Engineer: The target is small ubiquitin-related modifier (SUMO): MAEEKKSDEHINLKVTGQDGSVVHFKIKKNTPLRKLMSAYCERTGVKMGSMRFRFDGQPINETDTPSQLDMEDGDAIDVFQQQTGGHFKYFMKS

The starting binder is a nanobody: DVQLQESGGGLVQAGGSLRLSCAASGSILGITRMGWWRQAPGKEREFVARIKRNGKTGLADSVKGRFTISIDSAENTLALQMNRLKPEDTAVYYCFALLSKAYWGQGTQVTVSS

Backbone model:
């Protein structure tokens, strides 16, 4: 399968929160972004499914890969709390 | 440290144009992407546009064809040209720069009257 030869290529991605925080990940370009999303949630202590992830304003599907979304080394993923009737106090800058 | 200063906001009638500017200063050599976000009252902050170090641009679907993002490298300023403005474009617009952490400007108010 052609995927085996490309599985060694990694890129560095930044996950940016609305508070200005940045978490760094290194991921293979053909790995589903679900792994990054779950790692982010585990690392920051939040529940999987409690966060929305977007790339250039577009929602990221769990099965999307960096290569499918044409992500480049150093690109940023934006993370938001899932809106289910809550309030986003974090939109105000201190 | 990176300092971001927005300017160019104001009141404009629907169909009009505005040009926002963001001057970047300080330790700016590490910036990998800059852009604009906006926040209307009672809404979450919304992505508008970004430009990467390699010059590639991205815009939100709601502003494609109306807004243009650019950099004046001689003055280290980011610009957002906003044409055919609509009342729903009314928001505080924030300049954004990404390095090892994210930096935000103070915001500039854009108000589009019908």
């Amino acid at each position: 399968m052609a995927e085996e030869k490309k599985s060694d290529e990694h890129i560095n991605l930044k996950v940016t929160g609305q508070d200005g925080s940045v978490v760094h990940f290194k991921i293979k370009k053909n790995t589903p972004l679900r792994k990054l999303m779950s790692a982010y949630c585990e690392r920051t202590g939040v529940k999987m499914g409690s966060m929305r992830f977007r790339f250039d304003g577009q929602p990221i599907n769990e099965t999307d890969t960096p290569s499918q979304l044409d992500m480049e080394d150093g690109d940023a993923i934006d993370v938001f709390q899932q809106q289910t009737g809550g309030h986003f106090k974090y939109f105000m800058k201190s | 440290d990176v300092q971001l200063q927005e300017s160019g906001g104001g009141l404009v009638q629907a169909g009009g144009s505005l040009r926002l500017s963001c001057a970047a200063s300080g330790s700016i050599l590490g910036i990998t992407r800059m852009g604009w976000w906006r926040q209307a009252p009672g809404k979450e902050r919304e992505f508008v546009a970004r430009i990467k170090r390699n010059g590639k641009t991205g815009l939100a679907d709601s502003v494609k064809g109306r807004f243009t993002i650019s950099i004046d490298s001689a003055e280290n300023t980011l610009a957002l040209q906003m044409n055919r403005l609509k009342p729903e474009d009314t928001a505080v617009y924030y300049c954004f720069a990404l390095l090892s952490k994210a930096y935000w400007g103070q915001g500039t108010q854009v108000t589009v009257s019908s």

With each chain numbered sequentially, how does it sit?

Analyst: All structures and outcomes here are computed predictions, untested by experiment. The binder's Arg33 and Arg50 form salt bridges with target Asp56, while its Lys52 and Lys56 engage the target's acidic Glu72/Asp75 patch. CDR3 lies against target Lys14, Thr16 and Gly20. In the framework, Trp37 rests on target Asp78 and Phe80, Phe47 covers target Asp56 and Gly57, and Glu44 pairs with target Arg52.

Engineer: What if the binder has proline in place of Arg33, glutamine in place of Arg50, valine in place of Lys52 and aspartate in place of Asn54?

Analyst: Computed binding goes down sharply, with no reliable pose. Removing positive partners for target Asp56, Glu72 and Asp75 while adding an acid probably spoils the charge match.

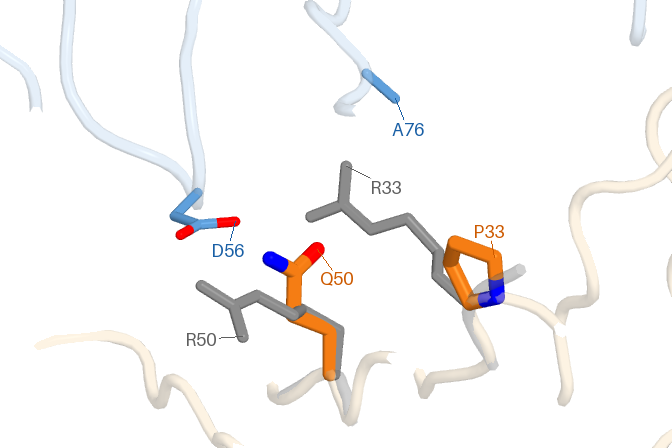
Proline in place of Arg33 and glutamine in place of Arg50, overlaid on the starting pose near target Asp56 and Ala76 (old side chains gray, new orange, target blue). Only one of the repeated predictions is pictured each time, with dashes for its possible hydrogen bonds; the text counts only contacts that most of the models share.

Engineer: And phenylalanine in place of Ile31, serine in place of Asn54, tyrosine in place of Lys101 and lysine in place of Ala102?

Analyst: The modelled interaction gets much weaker. Originally, Asn54 hydrogen-bonds to target Glu72, and Ala102 to target Gly20 through their backbones. What replaces those contacts is uncertain.

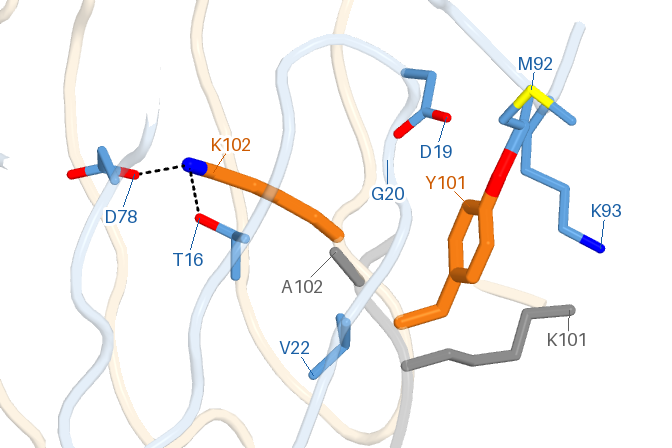
Binder Tyr101 and Lys102 near target Gly20 and Asp78.

Engineer: Those same mutations at 101 and 102, with methionine in place of Gly58?

Analyst: Computed binding falls steeply. Gly58 has no stable contact to lose and the variant cannot be placed reliably, so the cause is unclear.

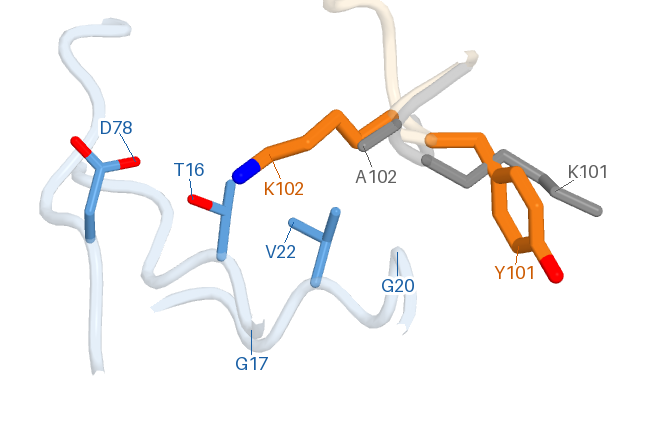
Binder Tyr101 and Lys102 overlaid near target Thr16 and Gly20.

Engineer: How about Phe31 and Lys102 with aspartate in place of Ser100?

Analyst: The modelled interaction is far weaker, its pose unresolved. Ser100 only grazes target Val22 and His24, which explains little.

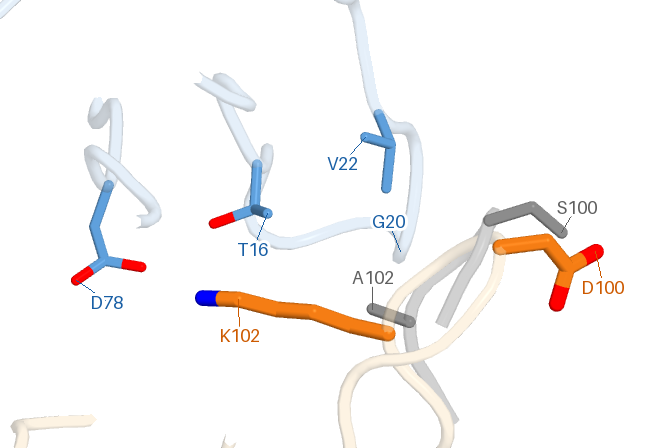
Binder Asp100 and Lys102 overlaid near target Val22 and Asp78.

Engineer: Histidine in place of Arg33, arginine in place of Leu98, phenylalanine in place of Leu99 and glycine in place of Ala102?

Analyst: Computed binding drops heavily. Leu98 rests against target Lys14, where arginine might be repelled, but no dependable pose confirms that.

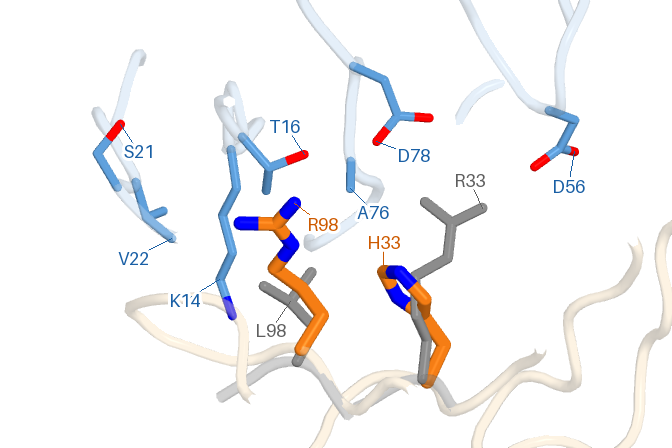
Binder His33 and Arg98 overlaid near target Asp56 and Lys14.

Engineer: Suppose Phe31, Tyr101 and Lys102 come with lysine in place of Leu99.

Analyst: The modelled interaction weakens greatly, leaving the pose uncertain. Leu99 bonds to target Lys14 through its backbone, which lysine could also do, so that contact offers no clear explanation.

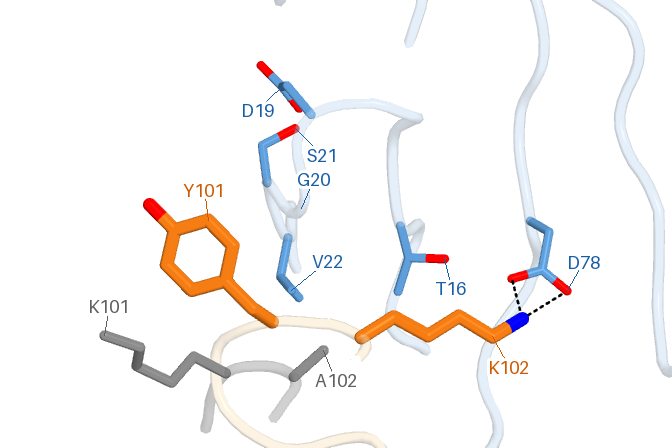
Binder Tyr101 and Lys102 near target Gly20, Ser21 and Asp78.

Engineer: What about phenylalanine in place of Arg50, tyrosine in place of Asn54, threonine in place of Ser100 and glutamine in place of Ala102?

Analyst: Computed binding goes far down. The new contacts are unknown, but phenylalanine cannot keep Arg50's salt bridge to target Asp56, which may contribute.

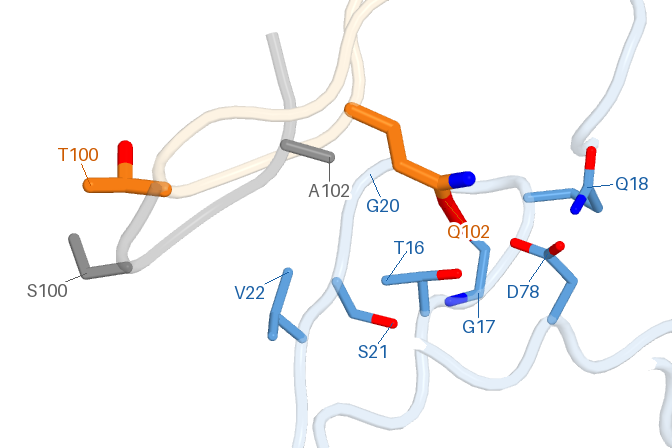
Binder Thr100 and Gln102 near target Thr16, Gly20 and Val22.

Engineer: Tyrosine in place of Leu98, with valine in place of both Leu99 and Ser100?

Analyst: That gives a much weaker modelled interaction and no settled pose. Tyrosine may be too bulky for leucine's spot against target Lys14 and Thr16. The starting nanobody remains the working design.

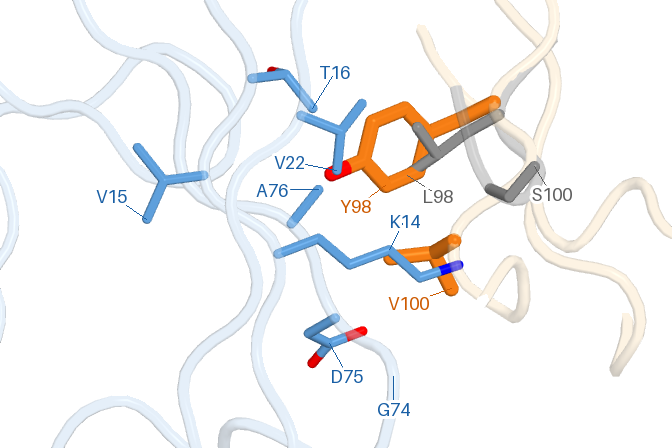
Binder Tyr98 and Val100 overlaid near target Lys14, Thr16 and Val22.

Engineer: And Phe31, Tyr101 and Lys102 with glutamate in place of Arg33?

Analyst: Computed binding goes up sharply, and this becomes the working design. The pose shifts. Where Lys101 hardly reaches the target, Tyr101 lies against target Gly20 and Ser21 and hydrogen-bonds to the backbone of target Asp19. Lys102 keeps alanine's backbone bond, while its long, charged side chain adds a hydrogen bond to target Thr16 and a salt bridge to target Asp78. Phe31 makes no lasting contact, and Glu33 gives up arginine's bonds to target Asp56 and Ala76.

The other three mutations also appear together in much weaker variants that keep Arg33, so Glu33 may permit the shift, though no variant isolates it.

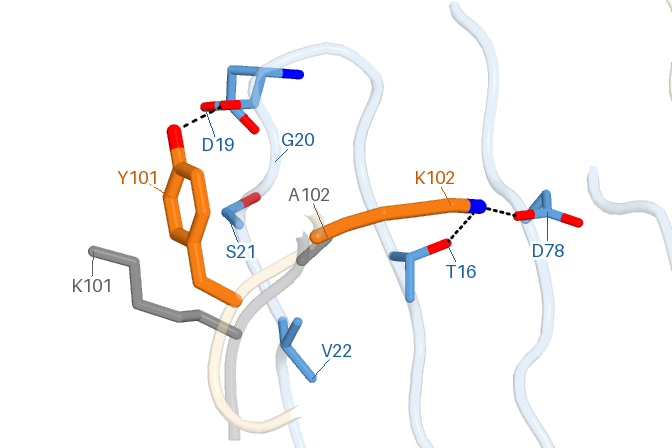
Binder Tyr101 and Lys102 near target Thr16, Asp19 and Asp78.

Engineer: From there, tyrosine in place of Arg50, proline in place of Leu99 and arginine in place of Tyr101?

Analyst: The modelled interaction gets far weaker, without a trustworthy pose. Losing the salt bridge to target Asp56 and the ring against target Gly20 could both matter, and proline may distort CDR3.

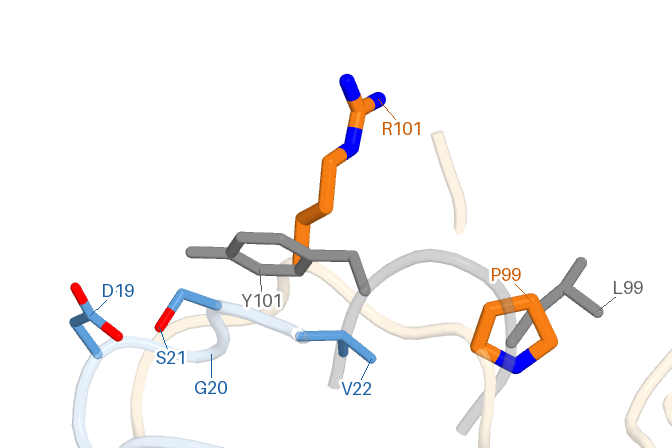
Binder Pro99 and Arg101 overlaid near target Gly20 and Val22.

Engineer: Aspartate in place of Thr32, methionine in place of Gly58 and lysine in place of Leu99?

Analyst: The modelled interaction gets stronger, and all three join the working design. Asp32 turns a hydrogen bond with target Lys14 into a salt bridge, and Met58 packs against target Asp56, which glycine only skims. Lys99, like leucine, makes little contact.

These gains apparently outweigh Glu33 approaching the like-charged target Asp56, and the loss of binder Asn54's and Asp61's hydrogen bonds and Leu98's contact with target Thr16. Met58 and Lys99 each appear in earlier, weaker variants, so context seems important.

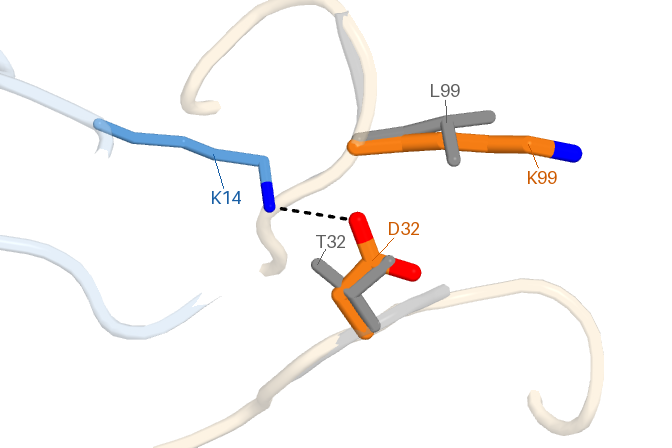
Binder Asp32 and Lys99, with target Lys14.

Engineer: What about tyrosine in place of Arg50, histidine in place of Lys56 and methionine in place of Lys99?

Analyst: Computed binding goes down a long way. Tyr50 still touches and hydrogen-bonds to target Asp56, but without a salt bridge. His56 lets go of target Glu72, and binder Lys52 loses its bridge there too. Met99 stays peripheral. Neutral groups seem poor substitutes for charges here.

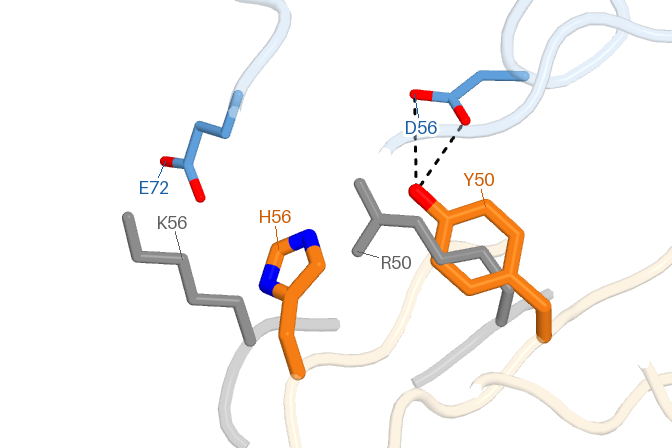
Binder Tyr50 and His56, with target Asp56 and Glu72.

Engineer: Valine in place of Lys52, tyrosine in place of both Met58 and Lys99, and asparagine in place of Lys102?

Analyst: The modelled interaction is much weaker. No clear pose emerges, but valine and asparagine cannot supply the salt bridges to target Glu72, Asp75 and Asp78, a likely cost.

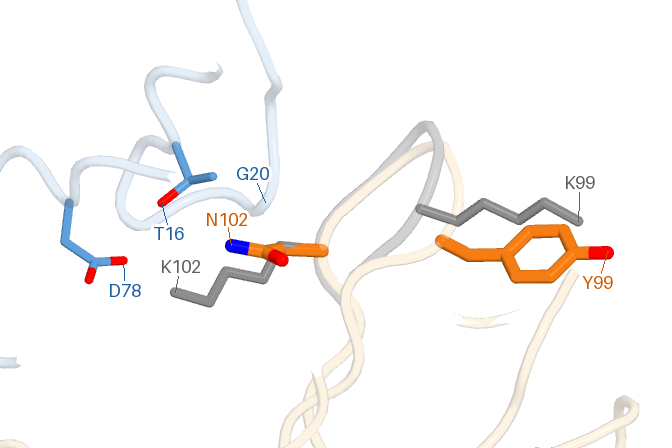
Binder Tyr99 and Asn102 overlaid near target Thr16 and Asp78.

Engineer: And valine in place of Ile28, serine in place of Gly30, lysine in place of Arg53 and threonine in place of Ser100?

Analyst: Computed binding is essentially unchanged, so the working design stays. The first three positions have no steady contact before or after, and position 100 still just brushes target Val22. New framework contacts with target Phe80 and Phe91 bring no evident benefit.

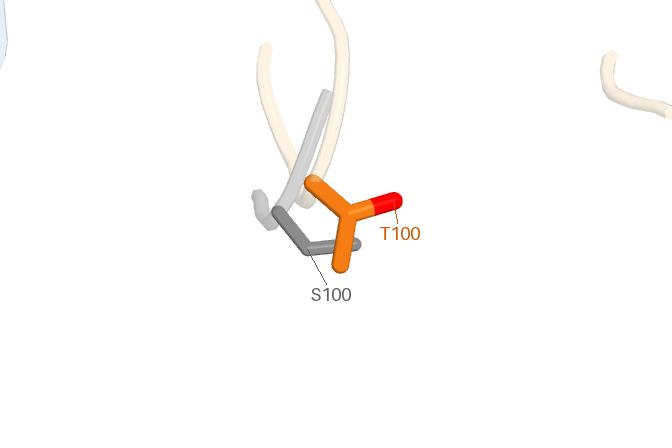
Threonine in place of binder Ser100.

Engineer: Asparagine in place of both Lys52 and Lys56, tryptophan in place of Leu98 and glutamine in place of Lys102?

Analyst: Computed binding plunges, and the placement is uncertain. The lysines serving target Glu72, Asp75 and Asp78 are gone, and tryptophan may crowd target Lys14.

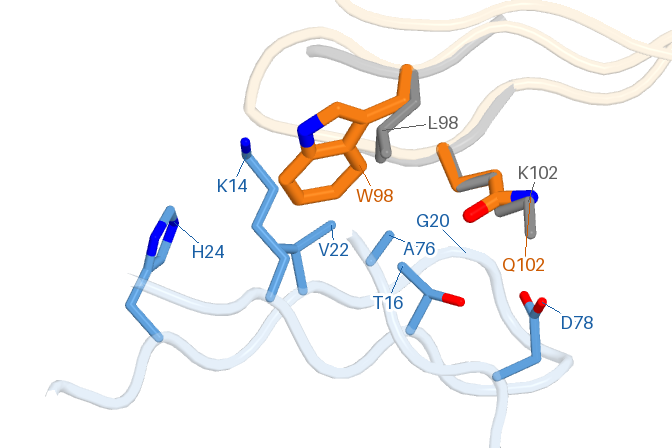
Binder Trp98 and Gln102 overlaid near target Lys14 and Asp78.

Engineer: Tyrosine in place of Lys52, asparagine in place of Lys56, and isoleucine in place of both Ser100 and Lys102?

Analyst: Again the modelled interaction gets far weaker, with no dependable pose. Different side chains replace the same lysines, suggesting that the missing charges matter.

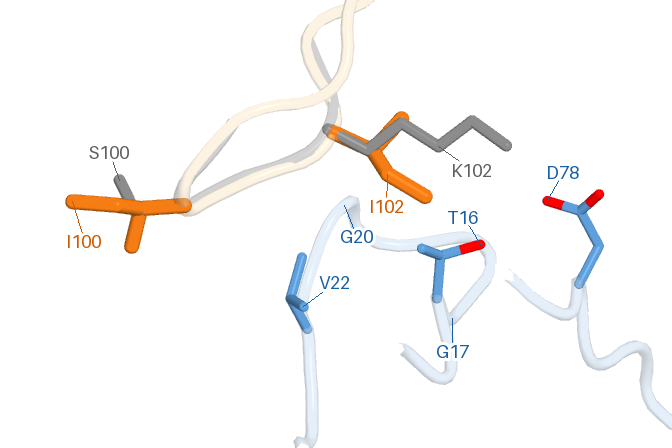
Binder Ile100 and Ile102 overlaid near target Val22 and Asp78.

Engineer: Which design comes out best overall?

Analyst: The one carrying Phe31, Asp32, Glu33, Met58, Lys99, Tyr101 and Lys102, with a confidently modelled interface and far stronger predicted binding than the start: DVQLQESGGGLVQAGGSLRLSCAASGSILGFDEMGWWRQAPGKEREFVARIKRNGKTMLADSVKGRFTISIDSAENTLALQMNRLKPEDTAVYYCFALKSYKYWGQGTQVTVSS

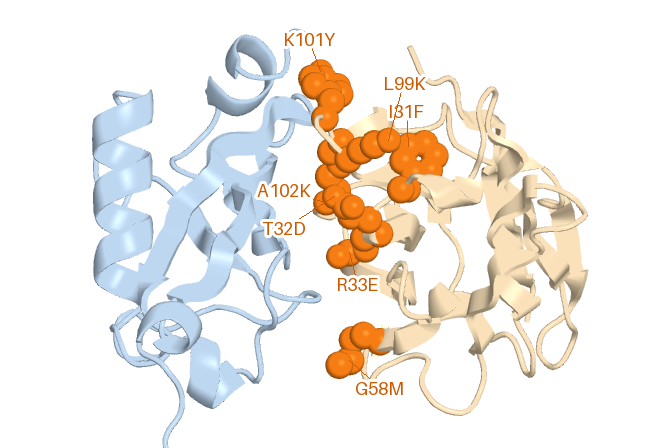
The whole final complex, target pale blue and binder pale orange, with mutated side chains as orange spheres.

Engineer: So what does this target want from a binder?

Analyst: The predictions favor positive side chains facing its acids: Arg50 at target Asp56, Lys52 and Lys56 at the target's Glu72/Asp75 patch, and Lys102 at target Asp78. They also favor an acid at 32 and leucine at 98 beside target Lys14, tyrosine at 101 against target Gly20 and Ser21, and methionine at 58 against target Asp56. Framework Trp37, Phe47 and Glu44 supply aromatic packing and salt bridges, though no variant tests them.

Because the mutations come in groups, these preferences belong together, and Tyr101 and Lys102 improve computed binding only alongside Glu33. The predictions argue against neutralizing 50, 52, 56 or 102 and, more tentatively, against larger residues at 98 or proline at 99.